Interviewer: The target is a helix-turn-helix type 11 domain-containing protein from Ligilactobacillus: MTINGIPTTDKHIIAIYNLLLNATLEKPIRTSFLKAATGLNERTIRDRINRLVFDYGIPAGTTRTQNAGYFIAKTEEELKAIYLPILAQGKEELRRVSKLKENFTNWNKEEQ

The starting design is an antibody Fv, numbered sequentially along each chain: VH: QVQLVQSGAEVKKPGASVKVSCKAFGYTPALELIHWVRQAPGQGLEWVGWIDLEAPVTRYAQKFQGRVTMTRDTSISTAYMELSRLRSDDTAVYYCARQIIRGDLFGLQYWGQGTMVTVSS VL: DIQMTQSPSSVSASVGDRVTIACQASQSIKSDLNWYQQRPGKAPQLLIYKASSLYSGVPSRFSGSGSGTDFTLTINSLQPEDFATYYCQQDLKYPLTFGGGTKLEIK

Co-folded model of the target and the binder:
């Protein structure tokens, strides 16, 4: 299977990705639902979503570190809801924000 | 071509404020921060802070907290740094510098020409 | 705050010489060090990022090395345009801090 044109055999990444495809800022996929659907603990779920961002070019995230839920950003408003809370934190967060902005542009091009 | 053009030199009295502008040309989809760095005559470089070009998010060096305000006007691609309650040791050239963050590249890639601010009685 | 100390404060050299400039951090900054060149009357320009990565358009006679607290900038075969002041700068922690500079003068 491919995610954003990149081959993967990690069934946990595939499961999480498929669940996120219909998630929005208004109707995010809660961490508790991801845990129940995949059987993974919360730390592993965060790791797989982080890999979706950095390795697969997916503009995925949550609005904060608590149980707000996960989605893929489709609008500028959704993208800002993910990154504004983390923008002024630290160097690793700045790298993540820059990657999210690039992913958003590429993922949401007209031909997608 | 990424280019930064700053406003002209300023002469101010102690206790006044100064607002320096930095017009940015060009665009990338990556995170772009405008940093402000100053250099007193014959001295080294001192970081003041940064502002995000696309959102009003800032970070200031603690030394300037409470005296510096960074703003932007996205309609004209211009960042501003305002320094208040000026004193003679604020006399410096003030540079804006654009940081385009990609991977491990965190250096300040593009610099404005500098704005001399002189604070004297 | 992380203090950055450069040495020497100035150096005299001739065209064609090899010059090494040192930069020391008051605590480990891993490899999060940048080098800048500032020619008289001009803004600084980025030379090297992440201790050893050459920025786009910078001549290959410039190189950087080091990690942790001790870093060096090396200029092989000095050219007339290399007579300038050089600054190191850490970007691991805020506030971002620069070294005091090393002025490279023509002998």
């Amino acid at each position: 299977m491919t995610i954003n044109g990149i081959p993967t055999t990690d069934k946990h990444i595939i499961a999480i990705y498929n669940l996120l495809l219909n998630a929005t800022l208004e109707k995010p996929i809660r961490t508790s639902f991801l845990k129940a659907a995949t059987g993974l603990n919360e730390r592993t779920i965060r790791d797989r979503i982080n890999r979706l961002v950095f390795d697969y070019g997916i503009p995925a995230g949550t609005t904060r570190t608590q149980n707000a839920g996960y989605f893929i950003a489709k609008t500028e408003e959704e993208l800002k809801a993910i990154y504004l809370p983390i923008l002024a934190q630290g160097k690793e967060e700045l790298r993540r924000v820059s990657k999210l902005k690039e992913n958003f542009t590429n993922w949401n091009k007209e031909e997608q | 071509q990424v280019q930064l053009v700053q406003s002209g030199a300023e002469v101010k009295k102690p206790g006044a404020s100064v607002k320096v502008s930095c017009k940015a040309f060009g665009y990338t989809p990556a995170l772009e921060l405008i940093h402000w760095v100053r250099q007193a005559p014959g001295q080294g470089l001192e970081w003041v802070g940064w502002i995000d070009l696309e959102a009003p998010v800032t970070r200031y060096a603690q030394k300037f907290q409470g005296r510096v305000t960074m703003t932007r006007d996205t309609s004209i691609s211009t960042a501003y740094m305002e320094l208040s309650r000026l004193r003679s040791d604020d006399t410096a050239v003030y540079y804006c510098a654009r940081q385009i963050i990609r991977g491990d590249l965190f250096g300040l890639q593009y610099w404005g020409q500098g704005t001399m601010v002189t604070v004297s009685s | 705050d992380i203090q950055m100390t450069q040495s020497p404060s100035s150096v005299s050299a001739s065209v064609g010489d090899r010059v090494t400039i040192a930069c020391q951090a008051s605590q480990s900054i891993k490899s999060d060090l940048n080098w800048y060149q500032q020619r008289p009357g001009k803004a600084p320009q980025l030379l090297i990022y992440k201790a050893s990565s050459l920025y786009s358009g910078v001549p290959s006679r410039f190189s950087g090395s080091g990690s942790g607290t001790d870093f060096t900038l090396t200029i092989n075969s000095l050219q007339p345009e290399d007579f300038a002041t050089y600054y190191c700068q850490q970007d691991l922690k805020y506030p971002l801090t620069f070294g005091g500079g090393t002025k490279l003068e023509i002998k």

How does it sit?

Designer: These structures and outcomes are all computed, with nothing measured experimentally. Heavy L31 lies against target L87, L94, V97, S98 and K101, on a largely helical surface. Heavy I101 meets target L94 and S98, and heavy F106 rests on target K91 and R95. Light D32 and D91 form salt bridges with that lysine.

Interviewer: What comes of heavy P29→K, A30→L and R102→K?

Designer: Predicted binding is improved, making this the current lead. Heavy K29 keeps proline's contact with target T105, reaches E102 and hydrogen-bonds to N106, though it nears the positive K109. Heavy L30 and K102 preserve their predecessors' contacts with target E102. Lysine's reach at heavy 29 may help, but no swap is isolated.

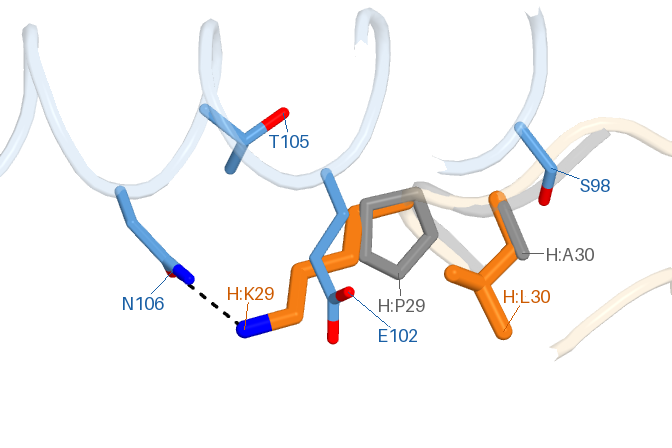
Heavy P29→K and A30→L, old side chains gray and new orange, with target S98, E102, T105 and N106 in blue. The close-ups each come from a single predicted structure, whose polar contacts are dashed; only those that persist from model to model count as bonds in the text.

Interviewer: And heavy L30→A with D52→N?

Designer: This is a better predicted binder and becomes the current lead. Heavy A30 leaves target E102, heavy N52 still meets target L87, and heavy F106 gains target L94. A neutral side chain may suit L87 better than a charged one. However, heavy K29 and L31 lose hydrogen bonds, so the contacts explain the gain poorly.

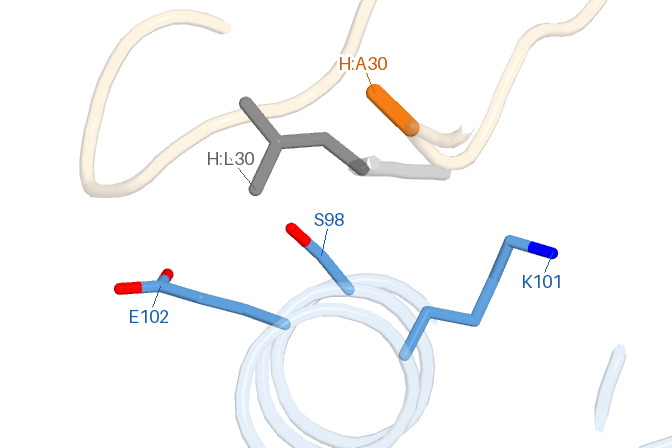
Heavy L30→A beside target S98, K101 and E102.

Interviewer: What about heavy A30→D, L33→F, I100→V and I101→L?

Designer: Predicted binding is greatly reduced. Heavy F33 adds target L87, but heavy W50 loses it, and heavy positions 31 and 101 both lose target L94. The larger ring may disturb its neighbours' fit.

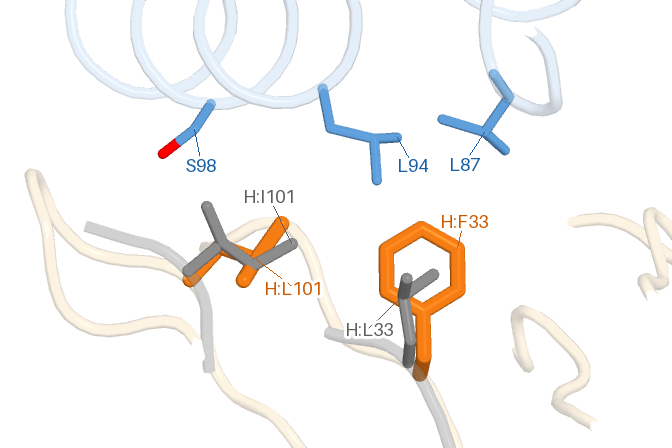
Heavy I101→L and L33→F near target L87, L94 and S98.

Interviewer: Heavy N52→W and E54→I, with light D91→Q?

Designer: That is a far poorer predicted binder, with no reliable placement. The swaps remove the acids that paired with target K101 and K91, which may contribute.

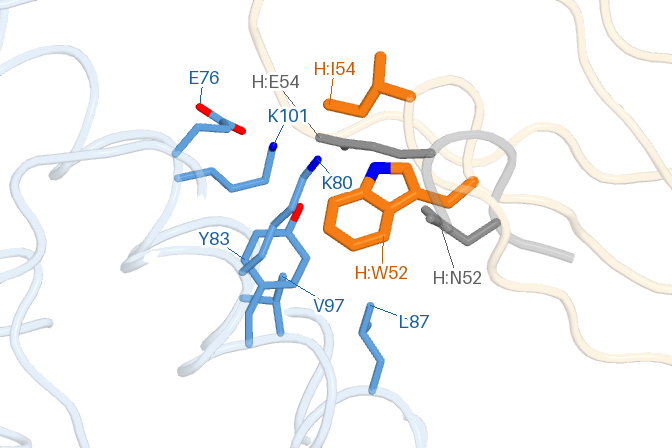
Heavy N52→W and E54→I with target E76, K80, Y83, L87 and K101.

Interviewer: How do heavy L31→W and I101→A fare with light D91→W?

Designer: They are predicted to weaken binding sharply, and the pose is uncertain. Tryptophan may crowd heavy L31's site, alanine offers target L94 less surface, and target K91 loses an acidic partner.

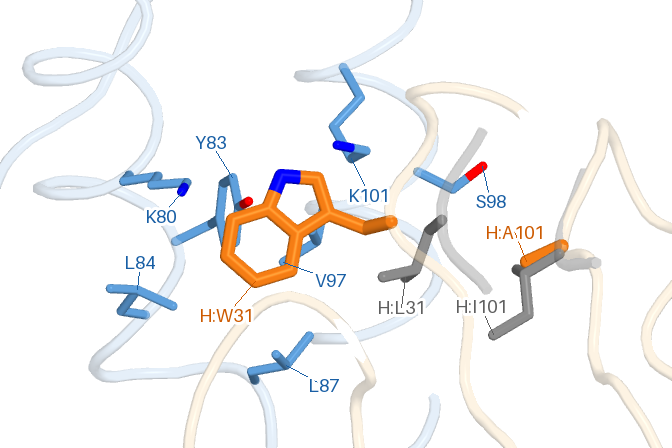
Heavy L31→W and I101→A, overlaid on the earlier pose, near target L87, V97, S98 and K101.

Interviewer: The next step combines heavy L33→Q with light D32→E, D91→N and L92→D.

Designer: Predicted binding is much reduced. Light E32 keeps the salt bridge to target K91, but neutral light N91 cannot, and light D92 supplies no replacement. Polar heavy Q33 only grazes target L94, where leucine packed. Either loss could matter.

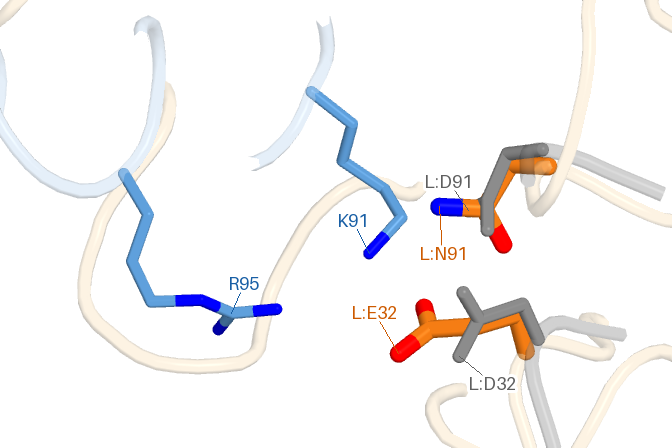
Light D32→E and D91→N beside target K91 and R95.

Interviewer: What happens with heavy K29→P and I101→V?

Designer: The result is a much poorer predicted binder. Heavy V101 retains isoleucine's contacts with target L94 and S98, and heavy P29 settles against target E102 and T105. The contacts don't explain the drop.

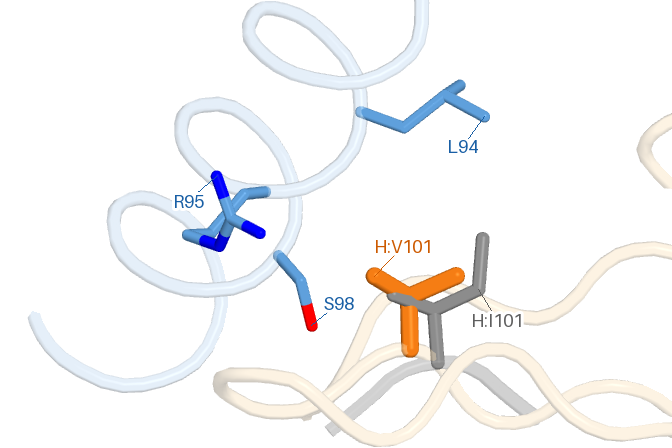
Heavy I101→V with target L94, R95 and S98.

Interviewer: And heavy K29→S, G103→S and F106→V, plus light D32→Y?

Designer: Predicted binding is greatly reduced, and no dependable pose emerges. Target K91 may suffer twice, losing both heavy F106's ring and light D32's charge.

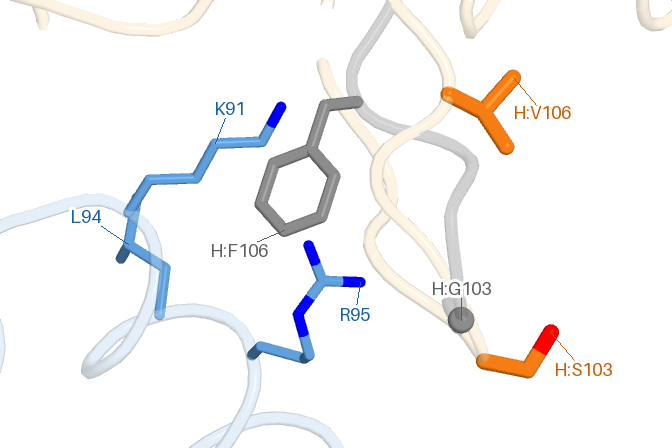
Heavy F106→V and G103→S, overlaid on the earlier pose, near target K91, L94 and R95.

Interviewer: Heavy K102→R and F106→Y, with light Y94→A?

Designer: This step is predicted to weaken binding greatly. Heavy F106 lay across target K91, L94 and R95, whereas tyrosine holds no lasting contact. Its hydroxyl may fit badly against leucine and the hydrocarbon stems of those basic residues. Heavy R59 and G103 also lose hydrogen bonds.

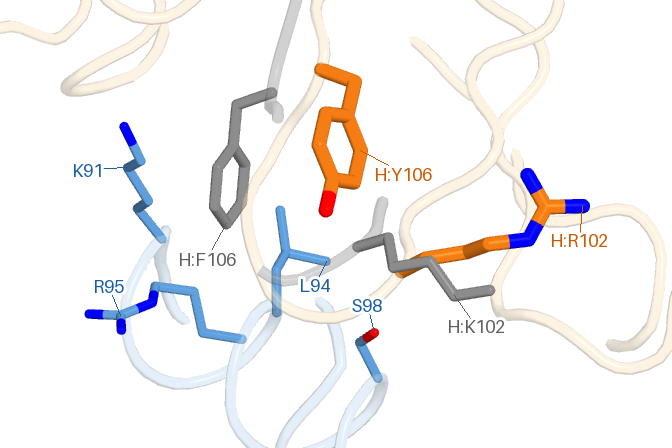
Heavy F106→Y and K102→R beside target K91, L94, R95 and S98.

Interviewer: What of heavy L31→Q and I101→T?

Designer: They give a far poorer predicted binder whose position is unresolved. Both original side chains met target L94, and polar replacements probably suit that greasy patch less well.

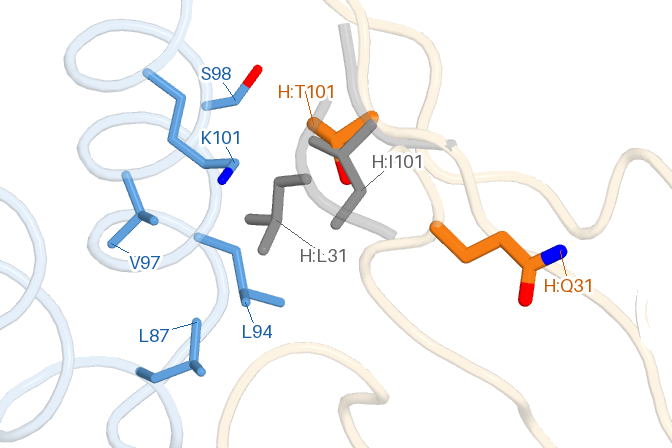
Heavy L31→Q and I101→T, overlaid on the earlier pose, with target L87, L94, V97, S98 and K101.

Interviewer: Take heavy W50→R, R59→K and D104→E, with light L92→M.

Designer: Predicted binding is sharply reduced, without a trustworthy pose. Heavy W50 covered target L87 and A88, where a charge seems ill suited. The swaps may also disrupt heavy R59's hydrogen bond to target A88 and heavy D104's salt bridge to target R95.

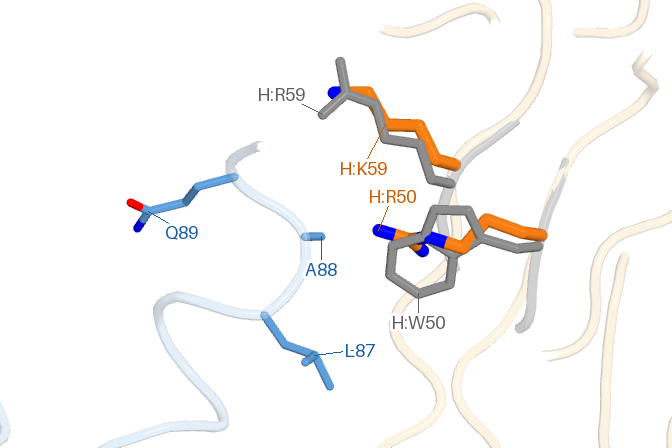
Heavy W50→R and R59→K, overlaid on the earlier pose, near target L87, A88 and Q89.

Interviewer: How about heavy K29→S, L31→F and R59→S, with light D32→S?

Designer: It is a much poorer predicted binder. Heavy F31 keeps leucine's partners, but heavy S59 loses the backbone of target A88, and light S32 offers target K91 a hydrogen bond instead of a salt bridge. Those polar changes may be the cost.

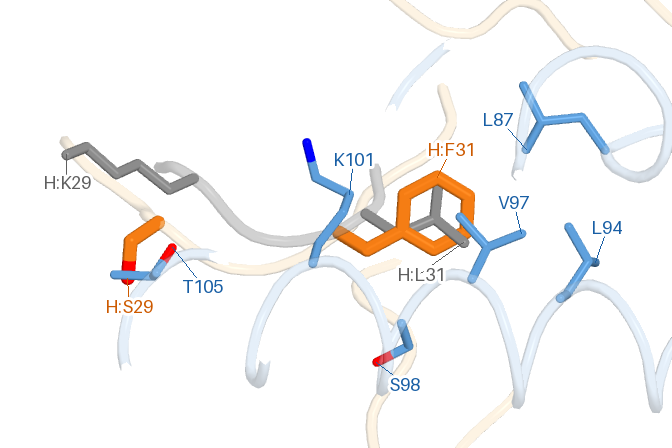
Heavy L31→F and K29→S with target L87, L94, V97, S98, K101 and T105.

Interviewer: And heavy A30→D, N52→Y, A55→G and I101→L?

Designer: These are predicted to strengthen binding, replacing the second step's design as the current lead. Where asparagine met only target L87, heavy Y52 spreads across target Y83, L84 and L87 and hydrogen-bonds to Y83. Heavy E54 gains a backbone hydrogen bond with target K80. Tyrosine's broad ring plausibly helps, though the swaps came together. Heavy D30 and L101 also appeared in the third step, so neither guarantees a gain.

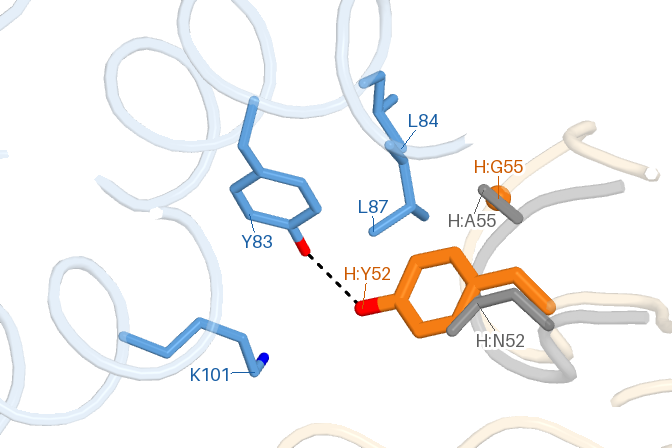
Heavy N52→Y and A55→G beside target Y83, L84, L87 and K101.

Interviewer: What follows from heavy Y52→K, T58→R and F106→V?

Designer: Predicted binding is greatly reduced, and the placement is doubtful. Removing the rings that covered target L87 and L94 probably strips away useful packing.

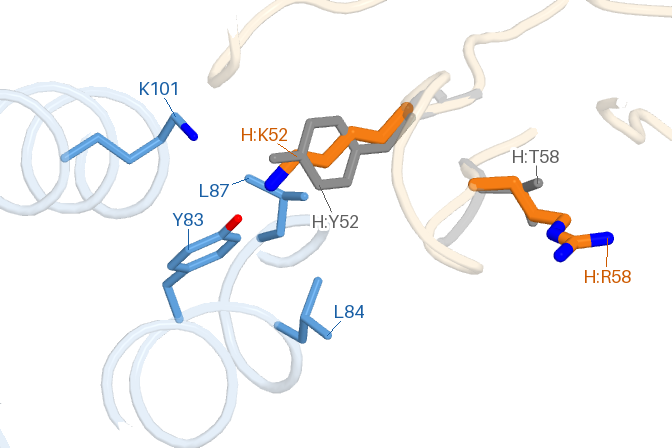
Heavy Y52→K and T58→R, overlaid on the earlier pose, near target Y83, L84, L87 and K101.

Interviewer: Heavy L31→I, E54→T, G55→R and L101→F?

Designer: Together they are predicted to weaken binding severely. Reshaping both leucines may spoil the fit around target L94 and V97, but there is no reliable pose to confirm that.

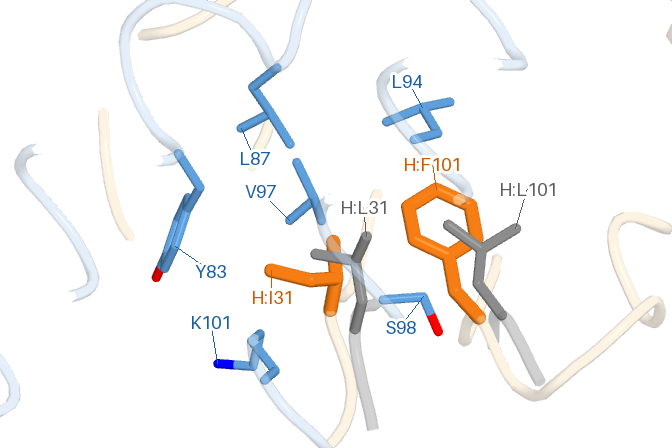
Heavy L31→I and L101→F with target Y83, L87, L94, V97, S98 and K101.

Interviewer: And heavy R59→Y with F106→Y?

Designer: That is a far poorer predicted binder. Heavy Y59 still touches target A88 but lacks arginine's hydrogen bond. Heavy Y106 again loses phenylalanine's contacts, reinforcing the suspicion that a hydroxyl fits badly there.

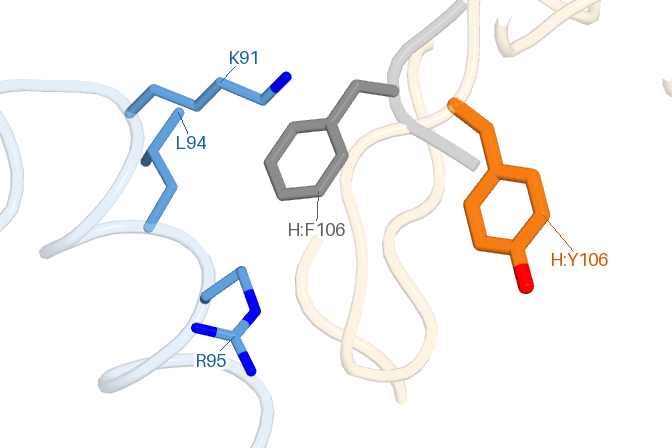
Heavy F106→Y beside target K91, L94 and R95.

Interviewer: Where does that leave the design?

Designer: The thirteenth step gives the best overall, a far better predicted binder than the start, with a confidently modelled interface. It carries heavy P29→K, A30→D, D52→Y, A55→G, I101→L and R102→K.

Its sequence is: VH: QVQLVQSGAEVKKPGASVKVSCKAFGYTKDLELIHWVRQAPGQGLEWVGWIYLEGPVTRYAQKFQGRVTMTRDTSISTAYMELSRLRSDDTAVYYCARQILKGDLFGLQYWGQGTMVTVSS VL: DIQMTQSPSSVSASVGDRVTIACQASQSIKSDLNWYQQRPGKAPQLLIYKASSLYSGVPSRFSGSGSGTDFTLTINSLQPEDFATYYCQQDLKYPLTFGGGTKLEIK

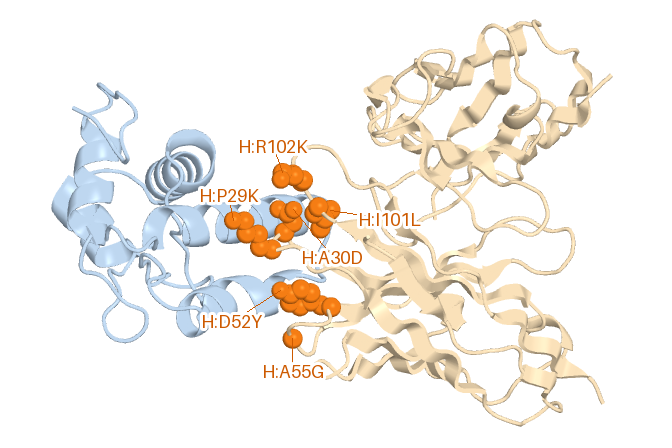
The final complex, target pale blue and binder pale orange, with side chains that differ from the start as orange spheres.

Interviewer: What does this target want from a binder?

Designer: The predictions favor hydrophobic cover over target L87, L94 and V97: leucines at heavy 31 and 33, tryptophan at heavy 50, leucine or isoleucine at heavy 101, and phenylalanine at heavy 106. Tyrosine at heavy 52 extends that cover to target Y83 and L84. Around it, they favor heavy R59 for the backbone of target A88, and acids at light 32 and 91 for target K91.

They argue against making the hydrophobic core polar, enlarging its leucines, neutralizing those acids, or putting tyrosine or valine at heavy 106. Because every step combined swaps, each single-position preference remains an inference.